# Fitting a minibinder to a surface of rings, amides and charges

A protein surface that mixes aromatic rings with amides and charges poses an awkward chemical problem. Covering the rings is favorable, but every polar group stripped of its water needs a new partner. A 73-residue minibinder faced such a surface on a NitT/TauT family transport system substrate-binding protein from Actinomycetes.

The target sequence was: MISRRHLLAAGGLTALVAAGCSPADEPAPSPDPAVTVGLTYIPNVQFCAFYLGLKEGLFEDVDVTIRHHGEQEDLFGALARDQEQLVYASSDEAVVAGQELVTVATSYQRYPVEVLFLGQAGDLSELRGKTLGIPGRFGSSYYAALAAMESAGLTEDDLTLQEIGYTQVSAMATGKVDAIMGFTNNELVQLEMMGVEVSKVPISEEPMLVGPGLITTPDRADEPAVAAVVAGLLAAERRVVEDPAAAIEATKEHVPALADPAQLEMAQRVLEATIELWRDPSGEVSVDVDPAAMRRMEEFLTGAGIVSG

The binder began as: ELPVLEYFGPEHAELKEEFKEFLEDFAESGGDLEDFVDAMIDFYDEHPELYRIFNDYSFNLLDLYREIKEEYQ

Predicted complex (target, then binder):
Amino acid sequence: MISRRHLLAAGGLTALVAAGCSPADEPAPSPDPAVTVGLTYIPNVQFCAFYLGLKEGLFEDVDVTIRHHGEQEDLFGALARDQEQLVYASSDEAVVAGQELVTVATSYQRYPVEVLFLGQAGDLSELRGKTLGIPGRFGSSYYAALAAMESAGLTEDDLTLQEIGYTQVSAMATGKVDAIMGFTNNELVQLEMMGVEVSKVPISEEPMLVGPGLITTPDRADEPAVAAVVAGLLAAERRVVEDPAAAIEATKEHVPALADPAQLEMAQRVLEATIELWRDPSGEVSVDVDPAAMRRMEEFLTGAGIVSG
Amino acid sequence: ELPVLEYFGPEHAELKEEFKEFLEDFAESGGDLEDFVDAMIDFYDEHPELYRIFNDYSFNLLDLYREIKEEYQ
């Protein structure tokens, strides 16, 4: 049973009021600025840096609240209405959503969507003549499919791009498709746990798309409160790497299903894969935005006809 | 009853009922996992709004198939 007391924000202005008379009154410390970070609808281990960061007080000089969106909520709608100040979302989707969004941190230093072939495959040219499954012609899976085809010099005349909804794992396991666009920290983990033989192939040699990070508006991008959240996210991701078990425990407070041992094992493997996506080419956790990768992505999405005015 | 049905909000009530009937019809057919994948792909094609309902990593079609076989026999 959850009481209303359990709904109080843990955001902590510890107001220390020093009683005393002095020749000059010192002003009380200003409370930390409040920032709400929007997260997608279903709490999940992929958000563990926020869960652990809040639990351990790693967002310094800013009062962070996380809010999981509603099931029908536009990804950037609350940001546009100034009801949230940041959204944790994929930068490729932010670029597609509109020209007034700015990426201030890139959490996934490595792009998470790759081509997953059933069986053995060595490169993207092997898509020729194959059926490639995607949920639909939207979102990162679709943009990644287009990037993979461009990288391989292929068009939709060279393969079957099949819209299969969120059936990718099962369609792969039953041989209904030859390949899928899959997240290396989701579909790949599930396929490996099922013992399905899969080959993963990156969508490009150079980054053509940019994945999850912190998204805001241009007028907020330089605010000290936003910079404080970015610093806190980096600290939290590093803390997760230091102690993945603590991240899982923090996640359990948000994801009751992890009481089930099979769900727990899945979450642990997803976390291991997610941590590797946070690493830059040197192997270090970083949230730095790569301006060249952002420009390549904008050029690609425009040239593909995905970004429109 | 089936956990997957809890993802449908009130504004998707008609789709929820249609999906529930689809699952019941599939269970009565006696189809296997391969048949379920085919049926689900067809259902998504008719109802693309499902991707807004099942758009997170936590949904697993294999688990749903097992639940249907257990629930409806």
């Amino acid at each position: 049973m959850i009481s209303r007391r359990h709904l109080l924000a843990a955001g902590g202005l510890t107001a220390l009021v020093a009683a005393g008379c002095s020749p000059a009154d010192e002003p009380a410390p200003s409370p930390d600025p409040a920032v709400t970070v929007g997260l997608t609808y279903i709490p999940n281990v992929q958000f563990c840096a926020f869960y652990l960061g809040l639990k351990e007080g790693l967002f310094e000089d800013v009062d962070v609240t996380i809010r999981h969106h509603g099931e029908q909520e536009d990804l950037f709608g609350a940001l546009a209405r100034d009801q949230e100040q940041l959204v944790y979302a994929s930068s490729d989707e932010a670029v597609v959503a509109g020209q007034e969004l700015v990426t201030v941190a890139t959490s996934y230093q490595r792009y998470p969507v790759e081509v997953l072939f059933l069986g053995q495959a060595g490169d993207l040219s092997e898509l020729r003549g194959k059926t490639l499954g995607i949920p639909g012609r939207f979102g990162s899976s679709y943009y990644a499919a287009l990037a993979a085809m461009e990288s391989a010099g292929l068009t939709e005349d060279d393969l079957t791009l099949q819209e299969i909804g969120y059936t990718q794992v099962s369609a792969m396991a039953t041989g209904k498709v030859d390949a899928i666009m899959g997240f290396t920290n989701n579909e790949l983990v599930q396929l490996e746990m099922m013992g399905v033989e899969v080959s993963k192939v990156p969508i490009s040699e150079e980054p053509m798309l940019v994945g999850p990070g912190l998204i805001t508006t241009p007028d907020r991008a330089d605010e000290p409160a936003v910079a404080a959240v970015v610093a806190g996210l980096l600290a939290a991701e590093r803390r997760v790497v230091e102690d993945p078990a603590a991240a899982i425990e923090a996640t359990k407070e948000h994801v009751p299903a992890l009481a089930d041992p099979a769900q727990l094992e899945m979450a642990q493997r997803v976390l291991e894969a997610t941590i590797e996506l946070w690493r830059d080419p040197s192997g270090e956790v970083s949230v730095d935005v790569d301006p060249a990768a952002m420009r390549r992505m904008e050029e690609f999405l425009t040239g593909a006809g995905i970004v429109s005015g | 009853e089936l956990p997957v049905l809890e993802y449908f909000g009130p504004e998707h009530a008609e789709l929820k009922e249609e999906f529930k009937e689809f699952l019941e019809d599939f269970a009565e057919s006696g189809g296997d996992l391969e048949d379920f994948v085919d049926a689900m792909i067809d259902f998504y094609d008719e109802h693309p709004e499902l991707y807004r309902i099942f758009n997170d990593y936590s949904f697993n079609l294999l688990d749903l198939y097992r639940e249907i076989k257990e629930e409806y026999q």

All structures and effects on binding described here came from a prediction model, and none from a laboratory experiment. A script chose the changes, and each variant was built on and compared with the best design so far, called the reference.

## Helix 4 and the following loop

The first variant combined Tyr51→Arg, Asn55→Ser and Asp56→Asn. The binder's Tyr51 had rested against target Phe138 and Tyr166, Asn55 had grazed that same tyrosine, and Asp56 had lacked a steady partner. Predicted binding was stronger, and this variant became the reference.

Arg51 kept the Phe138 contact, formed a salt bridge with target Glu163 and hydrogen-bonded to the backbone of target Pro135. Ser55 and Asn56 lay against target Tyr166 and Tyr41, respectively, and binder Phe59 also settled onto Tyr166. Because the changes arrived together, none could take sole credit.

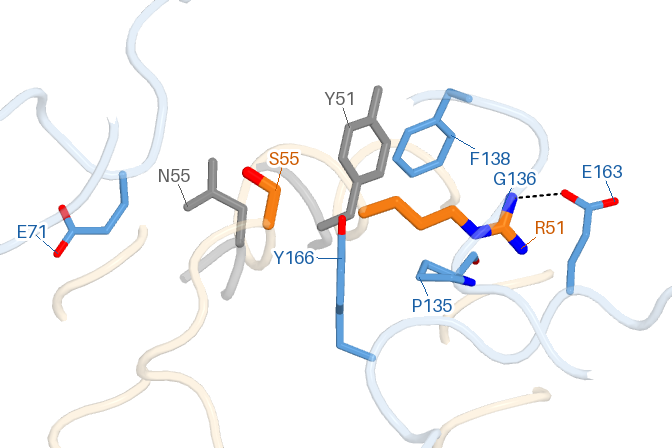
Tyr51→Arg and Asn55→Ser, with old side chains in gray, new ones in orange, and target residues including Pro135, Phe138, Glu163 and Tyr166 in blue. Here and below, any dashes link polar atoms that lie close in one sampled model; a bond that most other predictions lack is treated as absent in the text.

## Around the target's Ile164 to Thr167

Tyr44→Leu altered a residue in binder helix 3 that had covered target Gly165 and Thr167 and hydrogen-bonded to the backbone of Tyr166. The variant was far inferior by the score. The model could no longer place the binder reliably, perhaps because leucine offered neither a flat ring nor a hydroxyl.

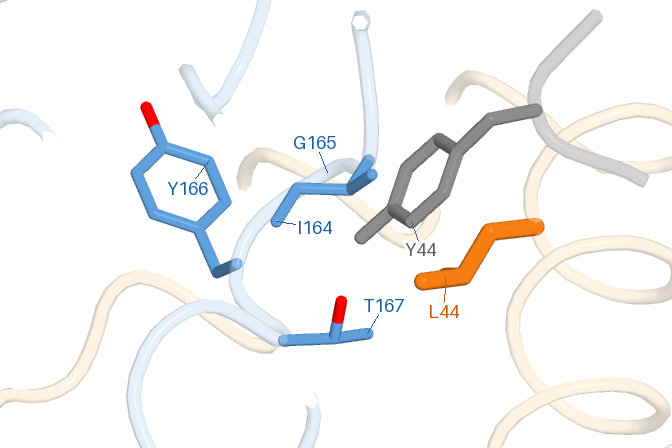
Tyr44→Leu beside target Ile164, Gly165, Tyr166 and Thr167.

In the binder's loop, Phe59→Leu replaced a ring that had leaned on target Tyr166. This was predicted to diminish binding greatly, and no dependable complex emerged. Since leucine is also hydrophobic, the ring's shape or aromatic character probably mattered.

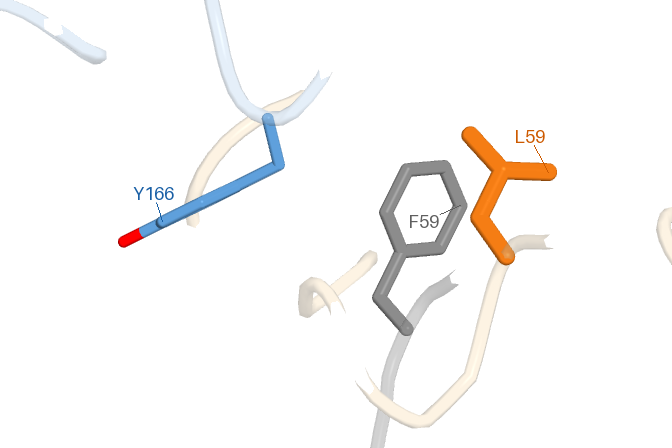
Phe59→Leu beside target Tyr166.

Ile41→Phe enlarged a helix 3 side chain that had touched target Ile164. Predicted binding was much weaker, with the binder's position left uncertain. A rigid ring may have been too bulky for a space that suited isoleucine.

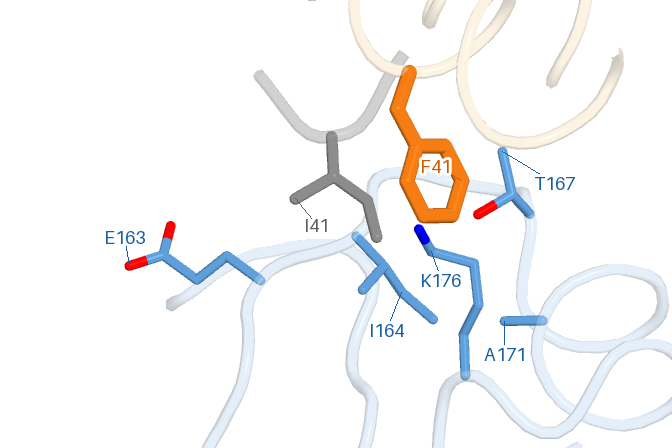
Ile41→Phe among target Ile164, Thr167, Ala171 and Lys176.

## Near the target's Glu71, Phe138 and Glu163

Arg52→Phe removed a charge from binder helix 4, where the arginine had only brushed target Glu71 and Gln72. The change was predicted to be highly deleterious. No trustworthy arrangement remained, a loss those faint contacts did not explain.

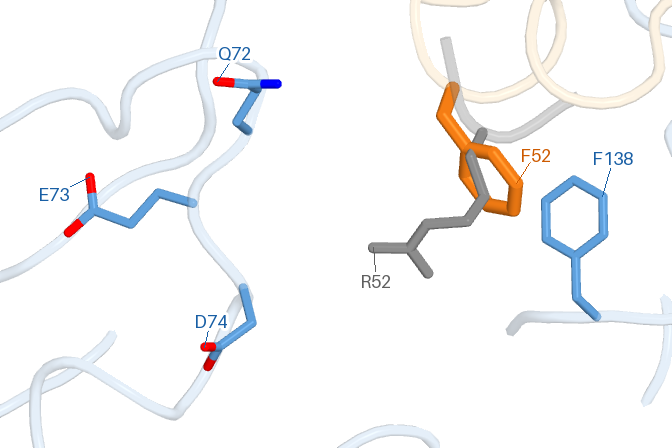
Arg52→Phe near target Gln72, Glu73, Asp74 and Phe138.

Next door, Arg51→Gln exchanged the binder arginine that had engaged target Pro135, Phe138 and Glu163. By the score, this variant was far inferior, and its docking was unresolved. Glutamine could not form the salt bridge, and presumably offered too little nonpolar surface in return.

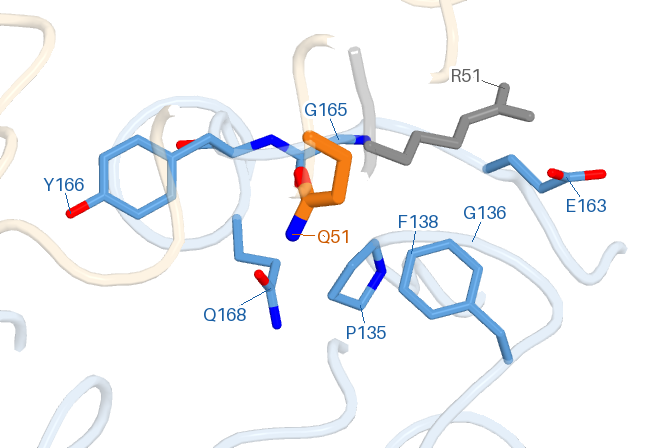
Arg51→Gln with target Pro135, Phe138, Glu163 and Tyr166.

Arg52→Glu reversed the binder's charge at the fringe of target Glu71 and Gln72. Predicted binding was weaker. Glu52 found no lasting partner, and binder Phe59 lost its hold on target Tyr166. Arginine may have complemented this acidic stretch of the target, although charge alone could not explain why phenylalanine fared worse than glutamate.

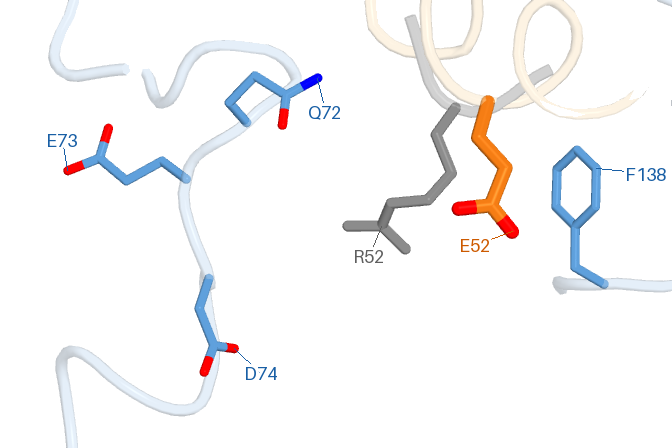
Arg52→Glu near target Gln72, Glu73, Asp74 and Phe138.

Asp45→Arg reversed a charge in helix 3, at a residue that had scarcely reached target Glu163. It was predicted to diminish binding sharply. Arginine near glutamate looked attractive on paper, yet the model found no convincing placement, and the contacts offered no reason.

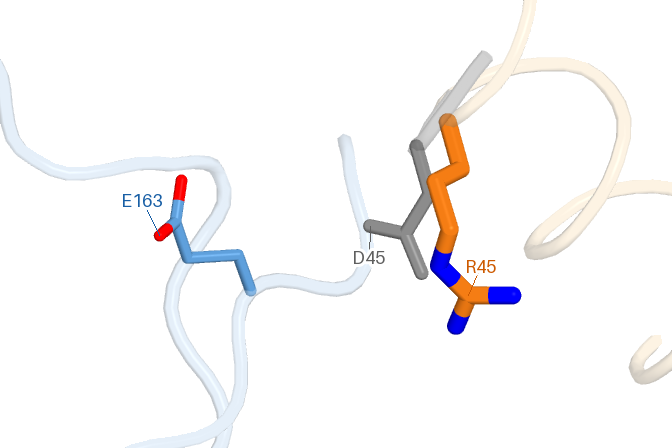
Asp45→Arg beside target Glu163.

Arg51→Met put an uncharged, flexible chain where arginine had met target Pro135, Phe138 and Glu163. The change was predicted to be beneficial and was carried into a new reference.

Met51 gave up the salt bridge, nestled against target Pro135, Phe138 and Tyr166, and hydrogen-bonded to Tyr166 through its own backbone. Nearby, binder Tyr44 traded its hydrogen bond to Tyr166 for packing, and binder Ile41 regained target Thr167. The site apparently valued a long nonpolar chain, which methionine supplied well, arginine partly and glutamine poorly.

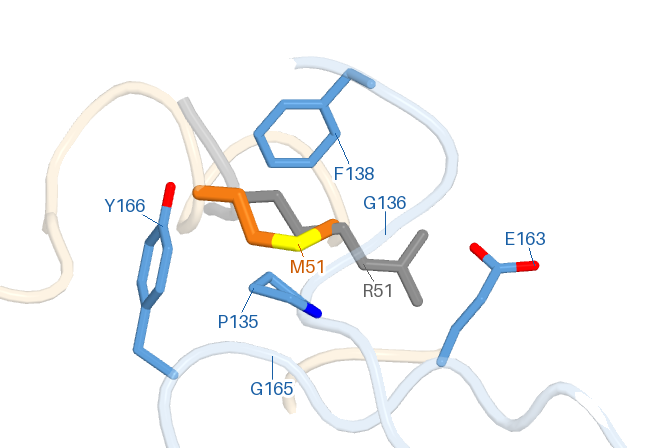
Arg51→Met with target Pro135, Phe138, Glu163 and Tyr166.

## The binder's loops and flanking helices

Tyr57→Phe removed the hydroxyl from a loop residue that had lain against target Gln46 and Asn186. This variant was superior by the score and took over as the reference.

Phe57 kept both partners, added target Asn44, Phe183 and Asn185, and made a backbone hydrogen bond to Asn44. Elsewhere, binder Tyr7 and His12 gained hydrogen bonds to target Tyr41 and Glu71, respectively. Without a hydroxyl to accommodate, the ring could plausibly sit more snugly.

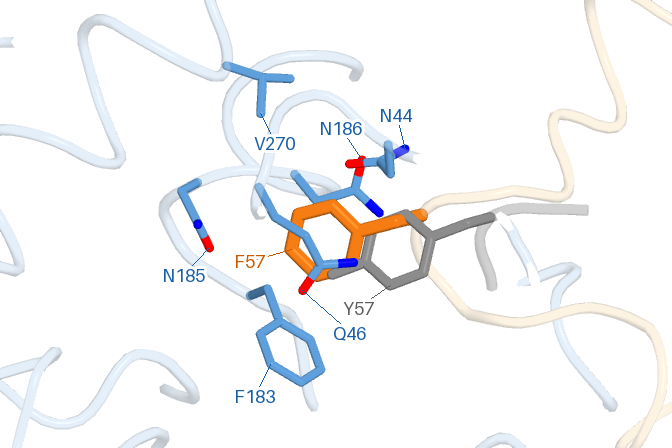
Tyr57→Phe among target Asn44, Gln46, Phe183, Asn185 and Asn186.

Glu11→Gln, Leu61→Ile and Asp63→Trp came together. Glu11 had skimmed target Gln72, Leu61 had contacted target Thr167 and Ser170, and Asp63 had hydrogen-bonded to target Gln263. The combination was predicted to be roughly neutral, so the reference stayed.

Gln11 pressed against Gln72, Ile61 retained leucine's partners, and Trp63 lay on target Ala262 and Gln263 without the hydrogen bond. Binder Asn60 also lost its bond to target Gln190. Added packing may have offset the lost polar interactions.

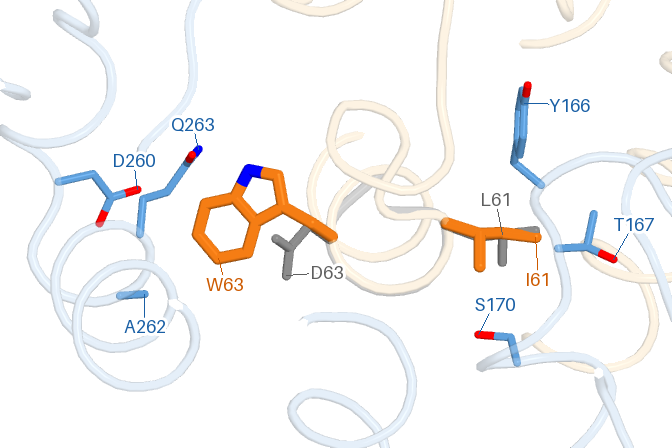
Leu61→Ile and Asp63→Trp with target Thr167, Ser170, Ala262 and Gln263.

Another variant joined Glu34→Trp, Met40→Asn and Phe57→Gly. Glu34 had touched target Thr174 and formed a salt bridge with Lys176, Met40 had lightly met target Thr167, and Phe57 had occupied the site around target Asn44 and Phe183. Predicted binding was far weaker, and no reliable complex formed in the model. Losing the ring, breaking the salt bridge or disturbing helix 3 could each have contributed.

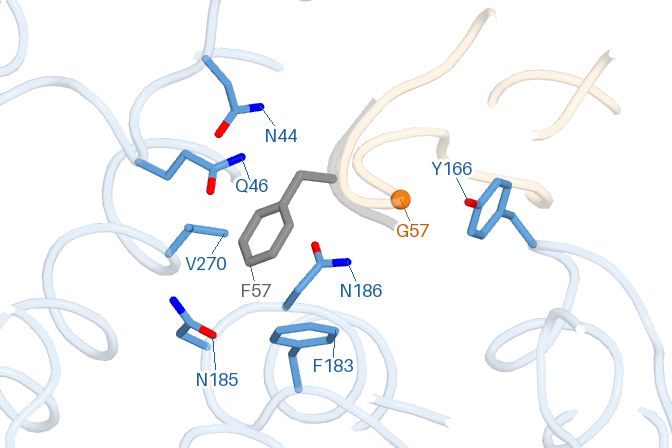
Phe57→Gly, laid onto the reference's pose, with target Asn44, Gln46, Phe183 and Asn186.

Glu11→Lys, Asn56→Pro and Phe59→Arg were also tried jointly. Glu11 had been marginal at target Gln72, and Phe59 had rested on target Tyr166. Asn56 by then lay against target Tyr166, Phe183 and Glu187, with hydrogen bonds to Gln168 and Glu187. The set was predicted to be strongly deleterious.

Neither Lys11 nor Arg59 held a steady contact. Pro56 touched target Tyr41 and Tyr166 and preserved a backbone hydrogen bond to Asn186, but the amide's bonds were gone. Their loss and that of the Phe59 ring were likely costs, though they could not be separated.

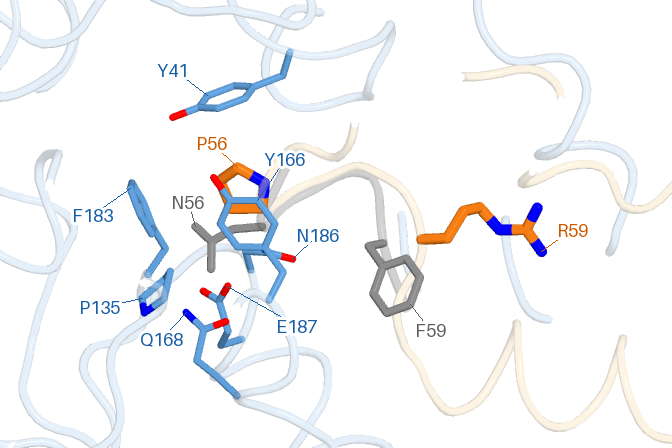
Asn56→Pro and Phe59→Arg with target Tyr41, Tyr166, Gln168, Asn186 and Glu187.

Leu62→Met lengthened a helix 5 side chain that had sat against target Met194. The variant was inferior by the score. Met62 kept the same partner, so the contacts did not explain the decline, though a more flexible chain may have cost more to immobilize.

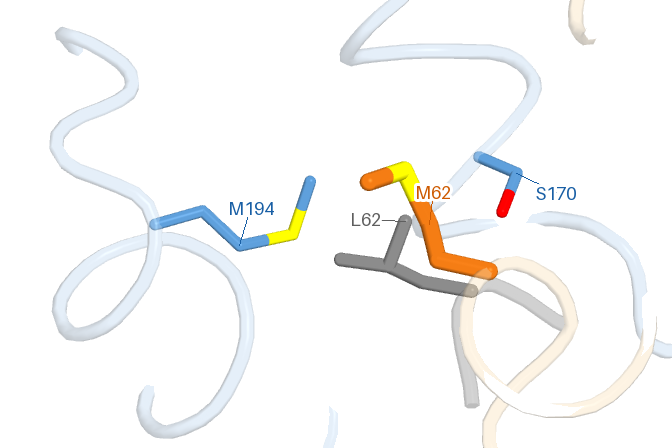
Leu62→Met near target Ser170 and Met194.

## The interface as a whole

The best design carried Tyr51→Met, Asn55→Ser, Asp56→Asn and Tyr57→Phe. It was far superior to the start by the score, and its interface was predicted with confidence.

Its sequence was: ELPVLEYFGPEHAELKEEFKEFLEDFAESGGDLEDFVDAMIDFYDEHPELMRIFSNFSFNLLDLYREIKEEYQ

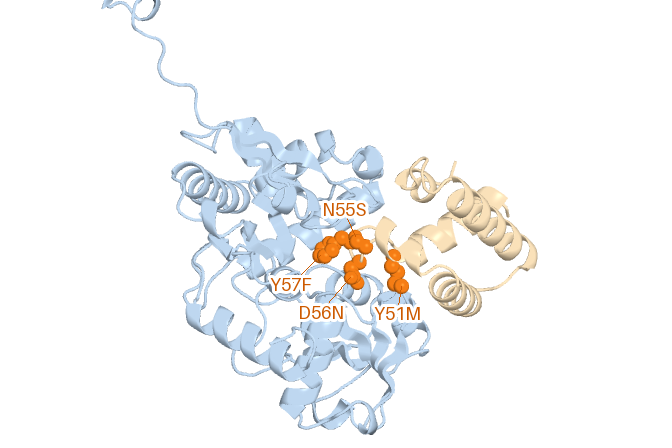
The whole final complex, with the target in pale blue, the binder in pale orange and side chains that differ from the start as orange spheres.

The predictions favored a binder that surrounded target Tyr166 and its neighbors with aromatic rings at positions 44 and 59, a flexible nonpolar methionine at 51 and a compact isoleucine at 41. They preferred phenylalanine at 57, beside target Asn44 and Phe183, along with arginine at 52 and leucine at 62. Asparagine at 56 supplied hydrogen bonds to target Gln168 and Glu187, although its contribution was never isolated.

They disfavored leucine in place of the rings at 44 and 59, a bulky ring at 41, glutamine at 51, and the tested replacements of Asp45 and Arg52, even though both binder residues seemed hardly to touch the target.